# Reshaping a nanobody against PqqD

A tryptophan sits on a helix of coenzyme PQQ synthesis protein D (PqqD) from Synechococcales, within a site that also includes a neighboring helix and a stretch of strand. That site was the target for a 116-residue nanobody. All structures and binding effects described here were computed by structure prediction, and none was measured in a laboratory.

Target sequence: MSFQRLMTSSTKRFKQHHHAVCTELDGEVALFQSKTCDYLVLNETGSAIWKVLKAQPTLPEICKHLQDEYEVAPDECKLSVEAWLEAALEKNVIVVVDD

Starting nanobody: EVKLVESGGGLVQPGGSLRLSCAASGSIPNMKAVGWYRQTPGKQRDLVADIFAFDMLYYGDSVKGRFTISRDNTKNTVYLQMNSLKPEDTAVYYCYGRSRSGEKYWGQGTQVTVSS

Computed backbone of the complex, before any changes:
């Protein structure tokens, strides 16, 4: 099984990184990674993903949440959420849940 | 194939503003990431700002609060609005894109010089 297939497995869960300090202004989430001092701004959809991470969801659970709030094709939602998670992991604002 | 062309660089006094533009020959909405790097002589390129999926915006610490990245998908263009410029912002600024397949694209660069 390739590493990429493992990363797209429906069993992986994601959570917010404890060094990512969160601030919300006018419905948009801003993140400050306290170790790297990097700054991220999330739009409405990205903020929704961020907030649902408190429940430590899987990728399918994130997609279901977004599809319930938006009329998006399941495949396009999955691709966009995967890209969002990959970027968030790269910027050290989320982590994969152990176990 | 995607080609990226920067414009808007130049000479500006400290405290001034510049707006960089990056025109793309390919569709920017299909890119995994688009943004700006800068490079001073003898140093590696530093990431300035990126746009990711769902318009997640990233800013480096040194430009936070002063620079704004945006895009206009109808014009296939990425912008960097640079305000409150400092001499430390002097660099060659490169437009950058990464496709969903992982291919990297770079513009030729535009010089920004902040000097009194």
């Amino acid at each position: 099984m390739s590493f990429q297939r493992l990363m797209t497995s429906s069993t992986k869960r994601f959570k917010q990184h404890h060094h990512a300090v969160c601030t919300e202004l006018d419905g948009e989430v801003a993140l400050f990674q306290s170790k790297t001092c990097d700054y991220l701004v999330l739009n409405e959809t990205g903020s929704a993903i961020w907030k649902v991470l408190k429940a430590q969801p899987t990728l399918p659970e994130i997609c279901k949440h977004l599809q319930d709030e938006y009329e998006v094709a399941p495949d396009e939602c999955k691709l966009s959420v995967e890209a969002w998670l990959e970027a968030a992991l790269e910027k050290n604002v989320i982590v994969v849940v152990d176990d | 194939e995607v080609k990226l062309v920067e414009s808007g660089g130049g000479l500006v006094q400290p405290g001034g503003s510049l707006r960089l533009s990056c025109a793309a020959s390919g569709s920017i909405p299909n890119m995994k990431a688009v943004g700006w790097y800068r490079q001073t002589p003898g140093k590696q390129r530093d990431l300035v700002a990126d746009i990711f999926a769902f318009d997640m915006l990233y800013y480096g610490d040194s430009v936070k609060g002063r620079f704004t990245i945006s895009r206009d998908n109808t014009k296939n263009t990425v912008y960097l609005q640079m305000n409150s410029l400092k001499p430390e912002d002097t660099a060659v600024y490169y437009c950058y894109g990464r496709s969903r397949s992982g291919e990297k694209y770079w513009g030729q660069g535009t010089q920004v010089t902040v000097s009194s």

Numbering runs sequentially along each chain, without an antibody scheme. Every substitution was made in the nanobody, on the running best.

## Trial 1: Y58F

In CDR2, Y58 hydrogen-bonded to the target's D38 and lay against its K91. Removing the hydroxyl was predicted to be neutral, and the starting design stayed. F58 lost the hydrogen bond but added contact with target L40, while nanobody D50 gained a salt bridge to K91. These changes may have balanced out.

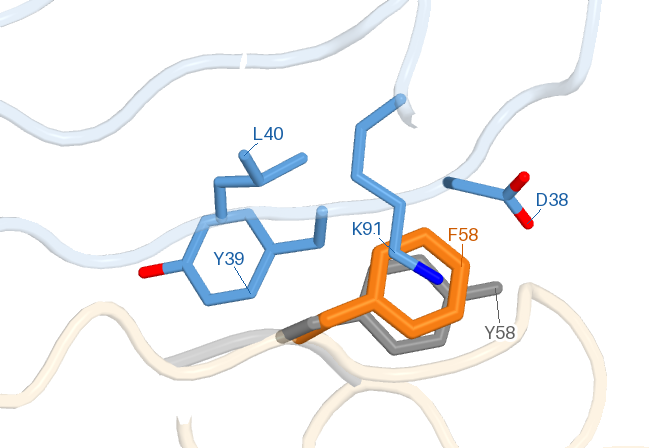
Y58F with target D38, Y39, L40 and K91, showing the old side chain in gray, the new in orange and the target's residues in blue. Here and below, any dashes link polar atoms that lie close in one sampled model; the discussion ignores those that don't recur across predictions.

## Trial 2: D55E and R98K

D55 in CDR2 grazed the target's V41 and N43, and R98 in CDR3 formed a salt bridge with its E90. The pair ranked far lower and was dropped. No reliable complex emerged, so preserving both charges was evidently not enough.

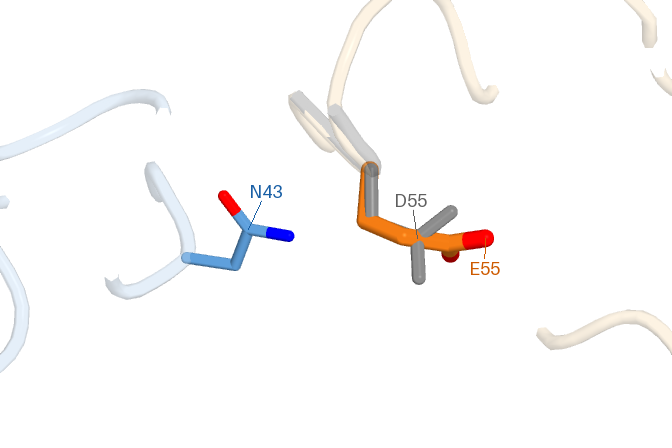
D55E beside target N43.

## Trial 3: A53P

A53 in CDR2 rested on the target's helical A83 and W84. Proline was predicted to be beneficial and entered the running best. It touched S80 and A83, while nanobody R100 reached target L79 and hydrogen-bonded to S80. The compact ring probably suited this helix surface.

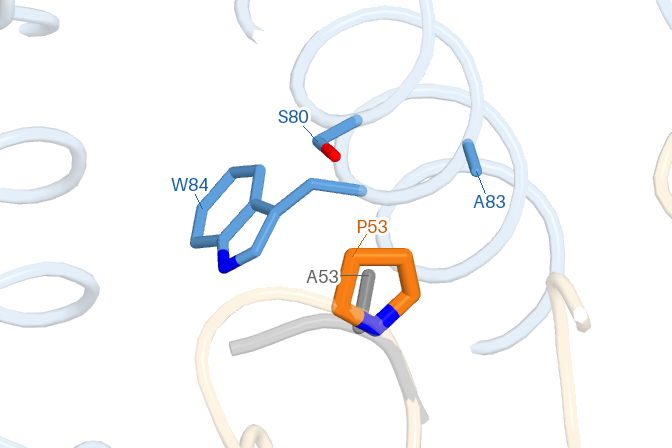
A53P with target S80, A83 and W84.

## Trial 4: L57Q and Y58D

L57 in CDR2 paired its backbone with the target's V41, and Y58 contacted D38 and K91. This variant was expected to bind more weakly and was set aside. Q57 kept the pairing and D58 formed a salt bridge with K91, but nanobody Y59 lost its backbone bond and packing with target Y39. The new charge pair may not have repaid a loosened strand.

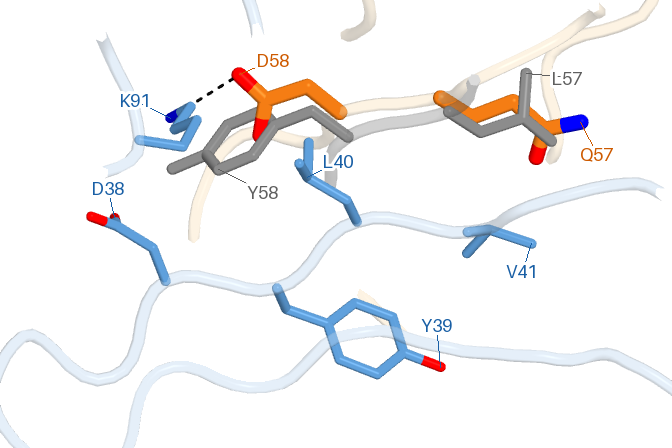
Y58D and L57Q with target D38, Y39, V41 and K91.

## Trial 5: F54L and D55E

F54 in CDR2 nestled among target residues including T45, I49, L66, V81 and W84, while D55 only brushed V41 and N43. The substitutions were computed to be unfavorable and were not kept. E55 leaned on N43, but L54 no longer reached I49, L66 or V81, suggesting an underfilled hydrophobic pocket.

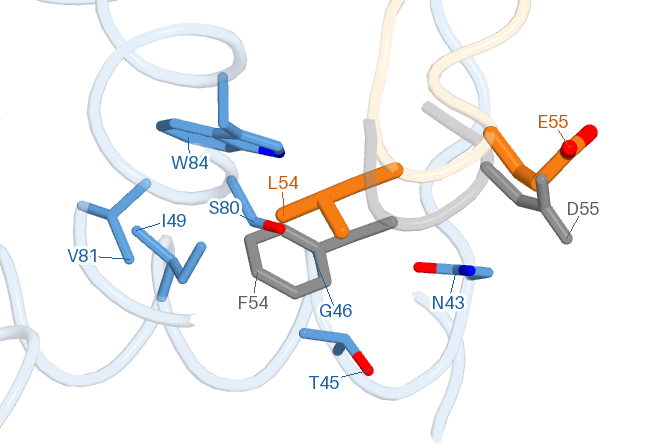
F54L and D55E with target N43, T45, I49, V81 and W84.

## Trial 6: F52G, P53A and Y58F

F52 in CDR2 lay on the target's A87 and K91, P53 on S80 and A83, and Y58 on D38 and K91. The combination ranked higher and became the running best. G52 made no lasting contact, A53 returned to W84, F58 added L40, and nanobody D50 again paired with K91.

This design differed from the neutral trial 1 variant only by F52G, which points to glycine as the helpful change. Removing the ring may have let the loop settle better.

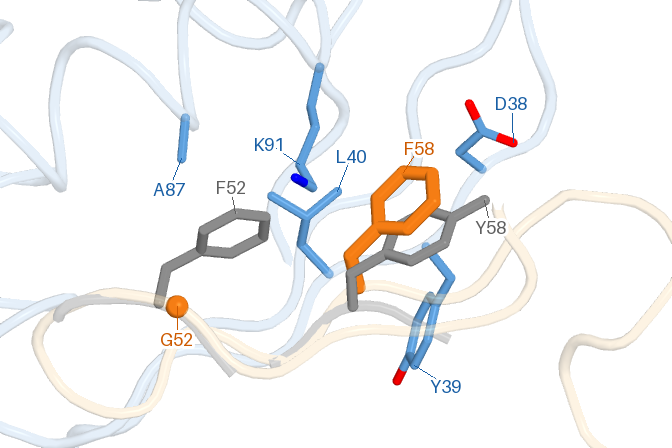
Y58F and F52G with target D38, L40, A87 and K91.

## Trial 7: A53F

The restored A53 touched the target's A83 and W84. Phenylalanine was predicted to be strongly deleterious and was rejected. The nanobody could not be placed with confidence, plausibly because a spot that accepted alanine and proline had no room for an aromatic ring.

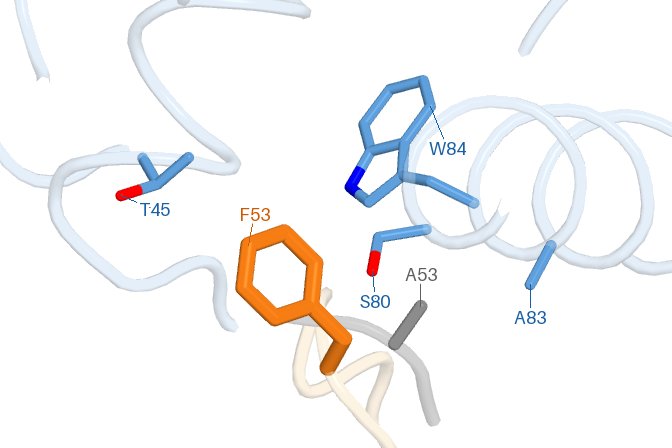
A53F laid onto the earlier design's pose, with target S80, A83 and W84.

## Trial 8: F54L and F58R

F54 filled the pocket beside the target's W84, and F58 covered D38, L40 and K91. Replacing both was expected to hurt greatly, so both stayed. The binding pose became uncertain. A smaller pocket residue and a positive charge near K91 were both possible causes.

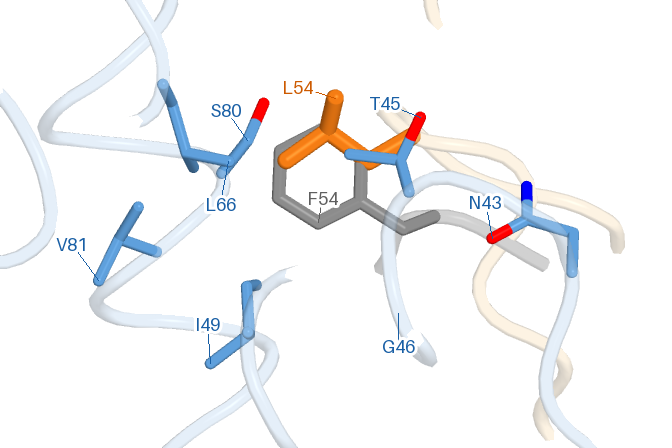
F54L with target T45, I49, L66 and V81.

## Trial 9: F58W and Y59L

F58 sat against the target's D38, L40 and K91, while Y59 in CDR2 packed and paired backbones with Y39. The variant ranked far lower and was discarded. It had no dependable pose; tryptophan may have crowded the site, or leucine supported Y39 poorly.

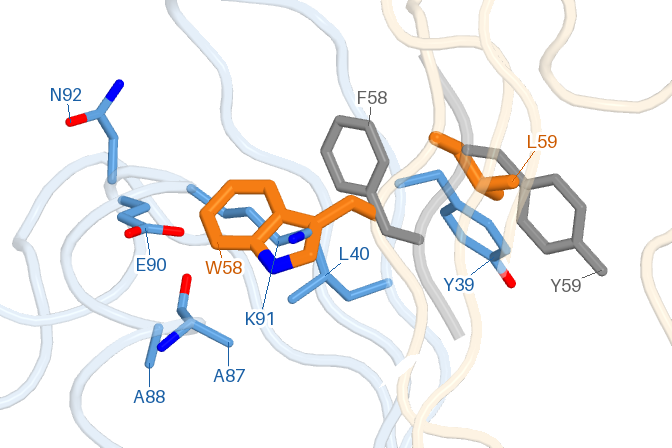
F58W and Y59L laid onto the earlier design's pose, with target Y39, L40 and K91.

## Trial 10: D55Y

D55 made only glancing contact with the target's V41 and N43. Tyrosine was computed to be highly unfavorable and was not adopted. No convincing complex formed. The sparse contacts did not explain this, though aspartate may have helped shape the CDR2 turn.

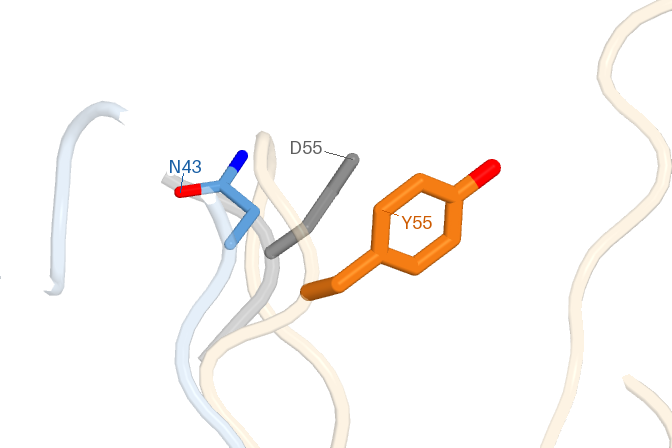
D55Y laid onto the earlier design's pose, beside target N43.

## Trial 11: D50Y and F54V

D50 in CDR2 formed a salt bridge with the target's K91, and F54 occupied the hydrophobic pocket. The pair was predicted to bind far more weakly and was abandoned. The prediction found no trustworthy pose, perhaps because charge pairing and pocket filling were sacrificed together.

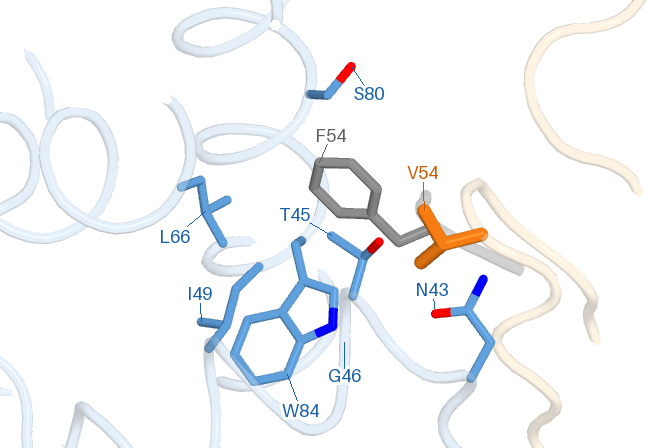
F54V laid onto the earlier design's pose, with target T45, I49, L66 and W84.

## Trial 12: P29S and A53V

P29 in CDR1 had no persistent target contact, while A53 touched the target's A83 and W84. These substitutions were expected to help, and both joined the running best. S29 stayed off the interface, V53 lay on S80 and A83 as proline had, and nanobody D55 settled against N43. A snugger fit at 53 was plausible, although serine's share could not be separated.

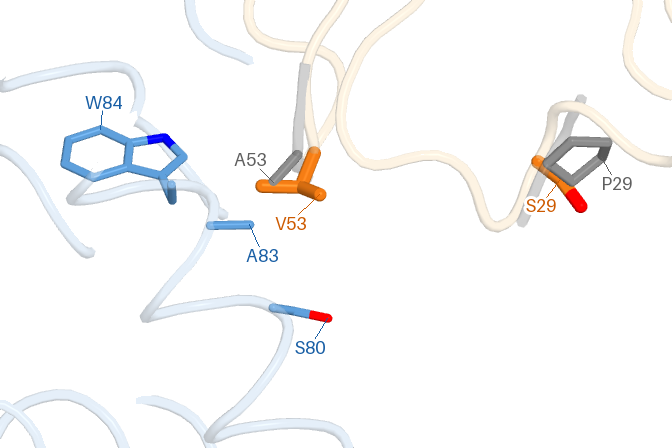
A53V and P29S with target S80, A83 and W84.

## Trial 13: N30S, G52Y and V53A

Neither N30 in CDR1 nor G52 held any steady contact, and V53 rested on the target's S80 and A83. The trio ranked far lower, leaving the running best unchanged. S30 remained uninvolved, Y52 covered A87 and K91, and A53 kept only A83. Nanobody R98 also lost a salt bridge to E86. Renewed bulk at 52 was a likely contributor, consistent with trial 6.

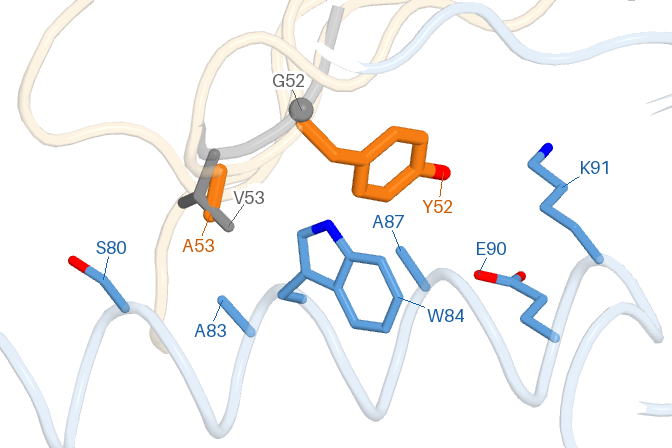
V53A and G52Y with target S80, A83, A87 and K91.

## Trial 14: V53T and Y59N

V53 contacted the target's S80 and A83, and Y59 ran alongside Y39. This polar pair was predicted to be severely deleterious and was not retained. With no credible pose to inspect, lost nonpolar packing at either position remained a possible reason.

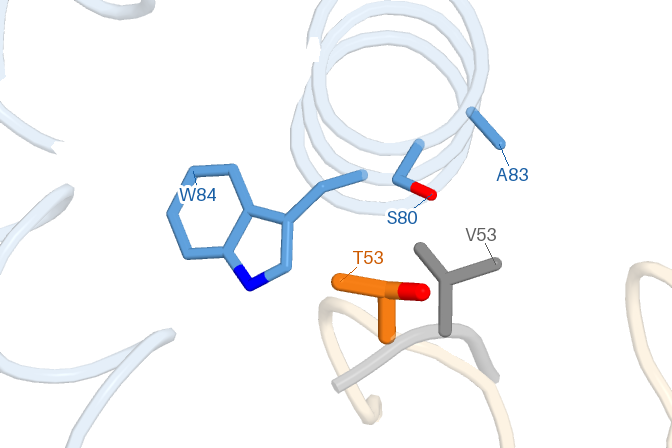
V53T laid onto the earlier design's pose, with target S80, A83 and W84.

## Trial 15: K32W and L57I

K32 in CDR1 touched the target's A83 and formed a salt bridge with E86, while L57 packed and paired backbones with V41. The changes were computed to be very unfavorable and were dropped. W32 kept only A83, I57 kept only the backbone bond, and nanobody F54 lost V81. Both the missing charge and the poorer packing could have mattered.

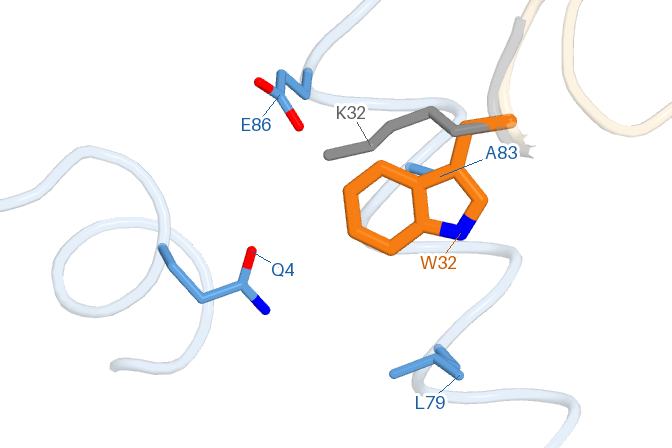
K32W with target L79, A83 and E86.

## Trial 16: D50E and L57Q

D50 paired with the target's K91, and L57 with V41. The variant ranked lower and was not carried forward. E50 and Q57 preserved those interactions, but nanobody R98 lost its salt bridge to E86. The local contacts offered no clear explanation.

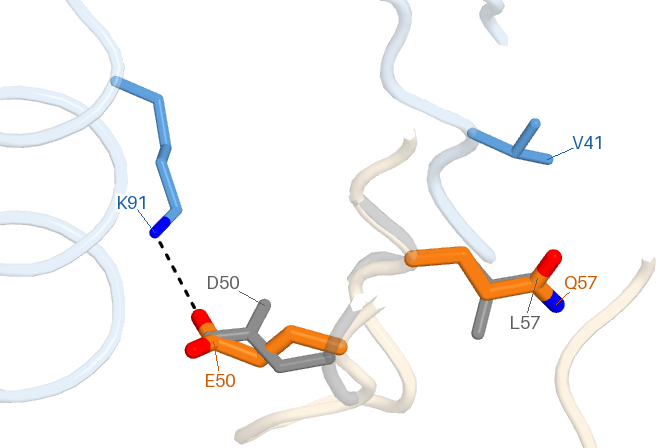
L57Q and D50E with target V41 and K91.

## Trial 17: M56W and L57I

M56 in CDR2 lay among the target's L40, L42, W84, A87 and A88, with L57 against V41. The pair was expected to hurt substantially and was rejected. No well-defined pose remained. Tryptophan may have overfilled the space between strand and helix, though L57I was also present in the poorly ranked trial 15.

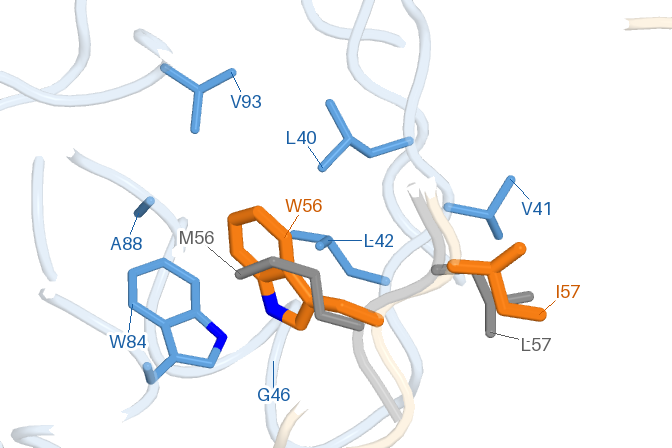
M56W and L57I laid onto the earlier design's pose, with target L40, V41, L42 and W84.

## The final design

The overall best came from trial 12 and carried P29S, F52G, A53V and Y58F. It ranked far higher than the start, with a confidently predicted interface.

Final nanobody: EVKLVESGGGLVQPGGSLRLSCAASGSISNMKAVGWYRQTPGKQRDLVADIGVFDMLFYGDSVKGRFTISRDNTKNTVYLQMNSLKPEDTAVYYCYGRSRSGEKYWGQGTQVTVSS

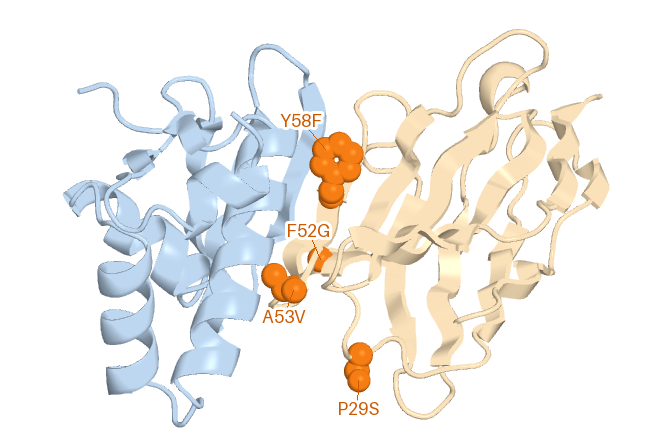
The final complex, with the target pale blue, the nanobody pale orange and side chains that differ from the start as orange spheres.

## What this target wants

The predictions favored an interface carried by CDR2. Nanobody F54 filled the pocket by the target's W84, and flexible M56 lay between strand and helix. L57 and Y59 paired with target V41 and Y39, with phenylalanine or tyrosine between them at 58. Glycine was favored at 52, and a compact nonpolar residue such as valine or proline at 53. Around this core, nanobody D50 met target K91, while K32 and R98 met the acidic patch at E86 and E90.

The predictions argued against aromatic bulk at 52, 53 and 55. Variants that shrank F54, enlarged M56, replaced L57 or Y59, or removed the charge at 32 or 50 also ranked lower, but each carried another substitution, so those warnings are less certain.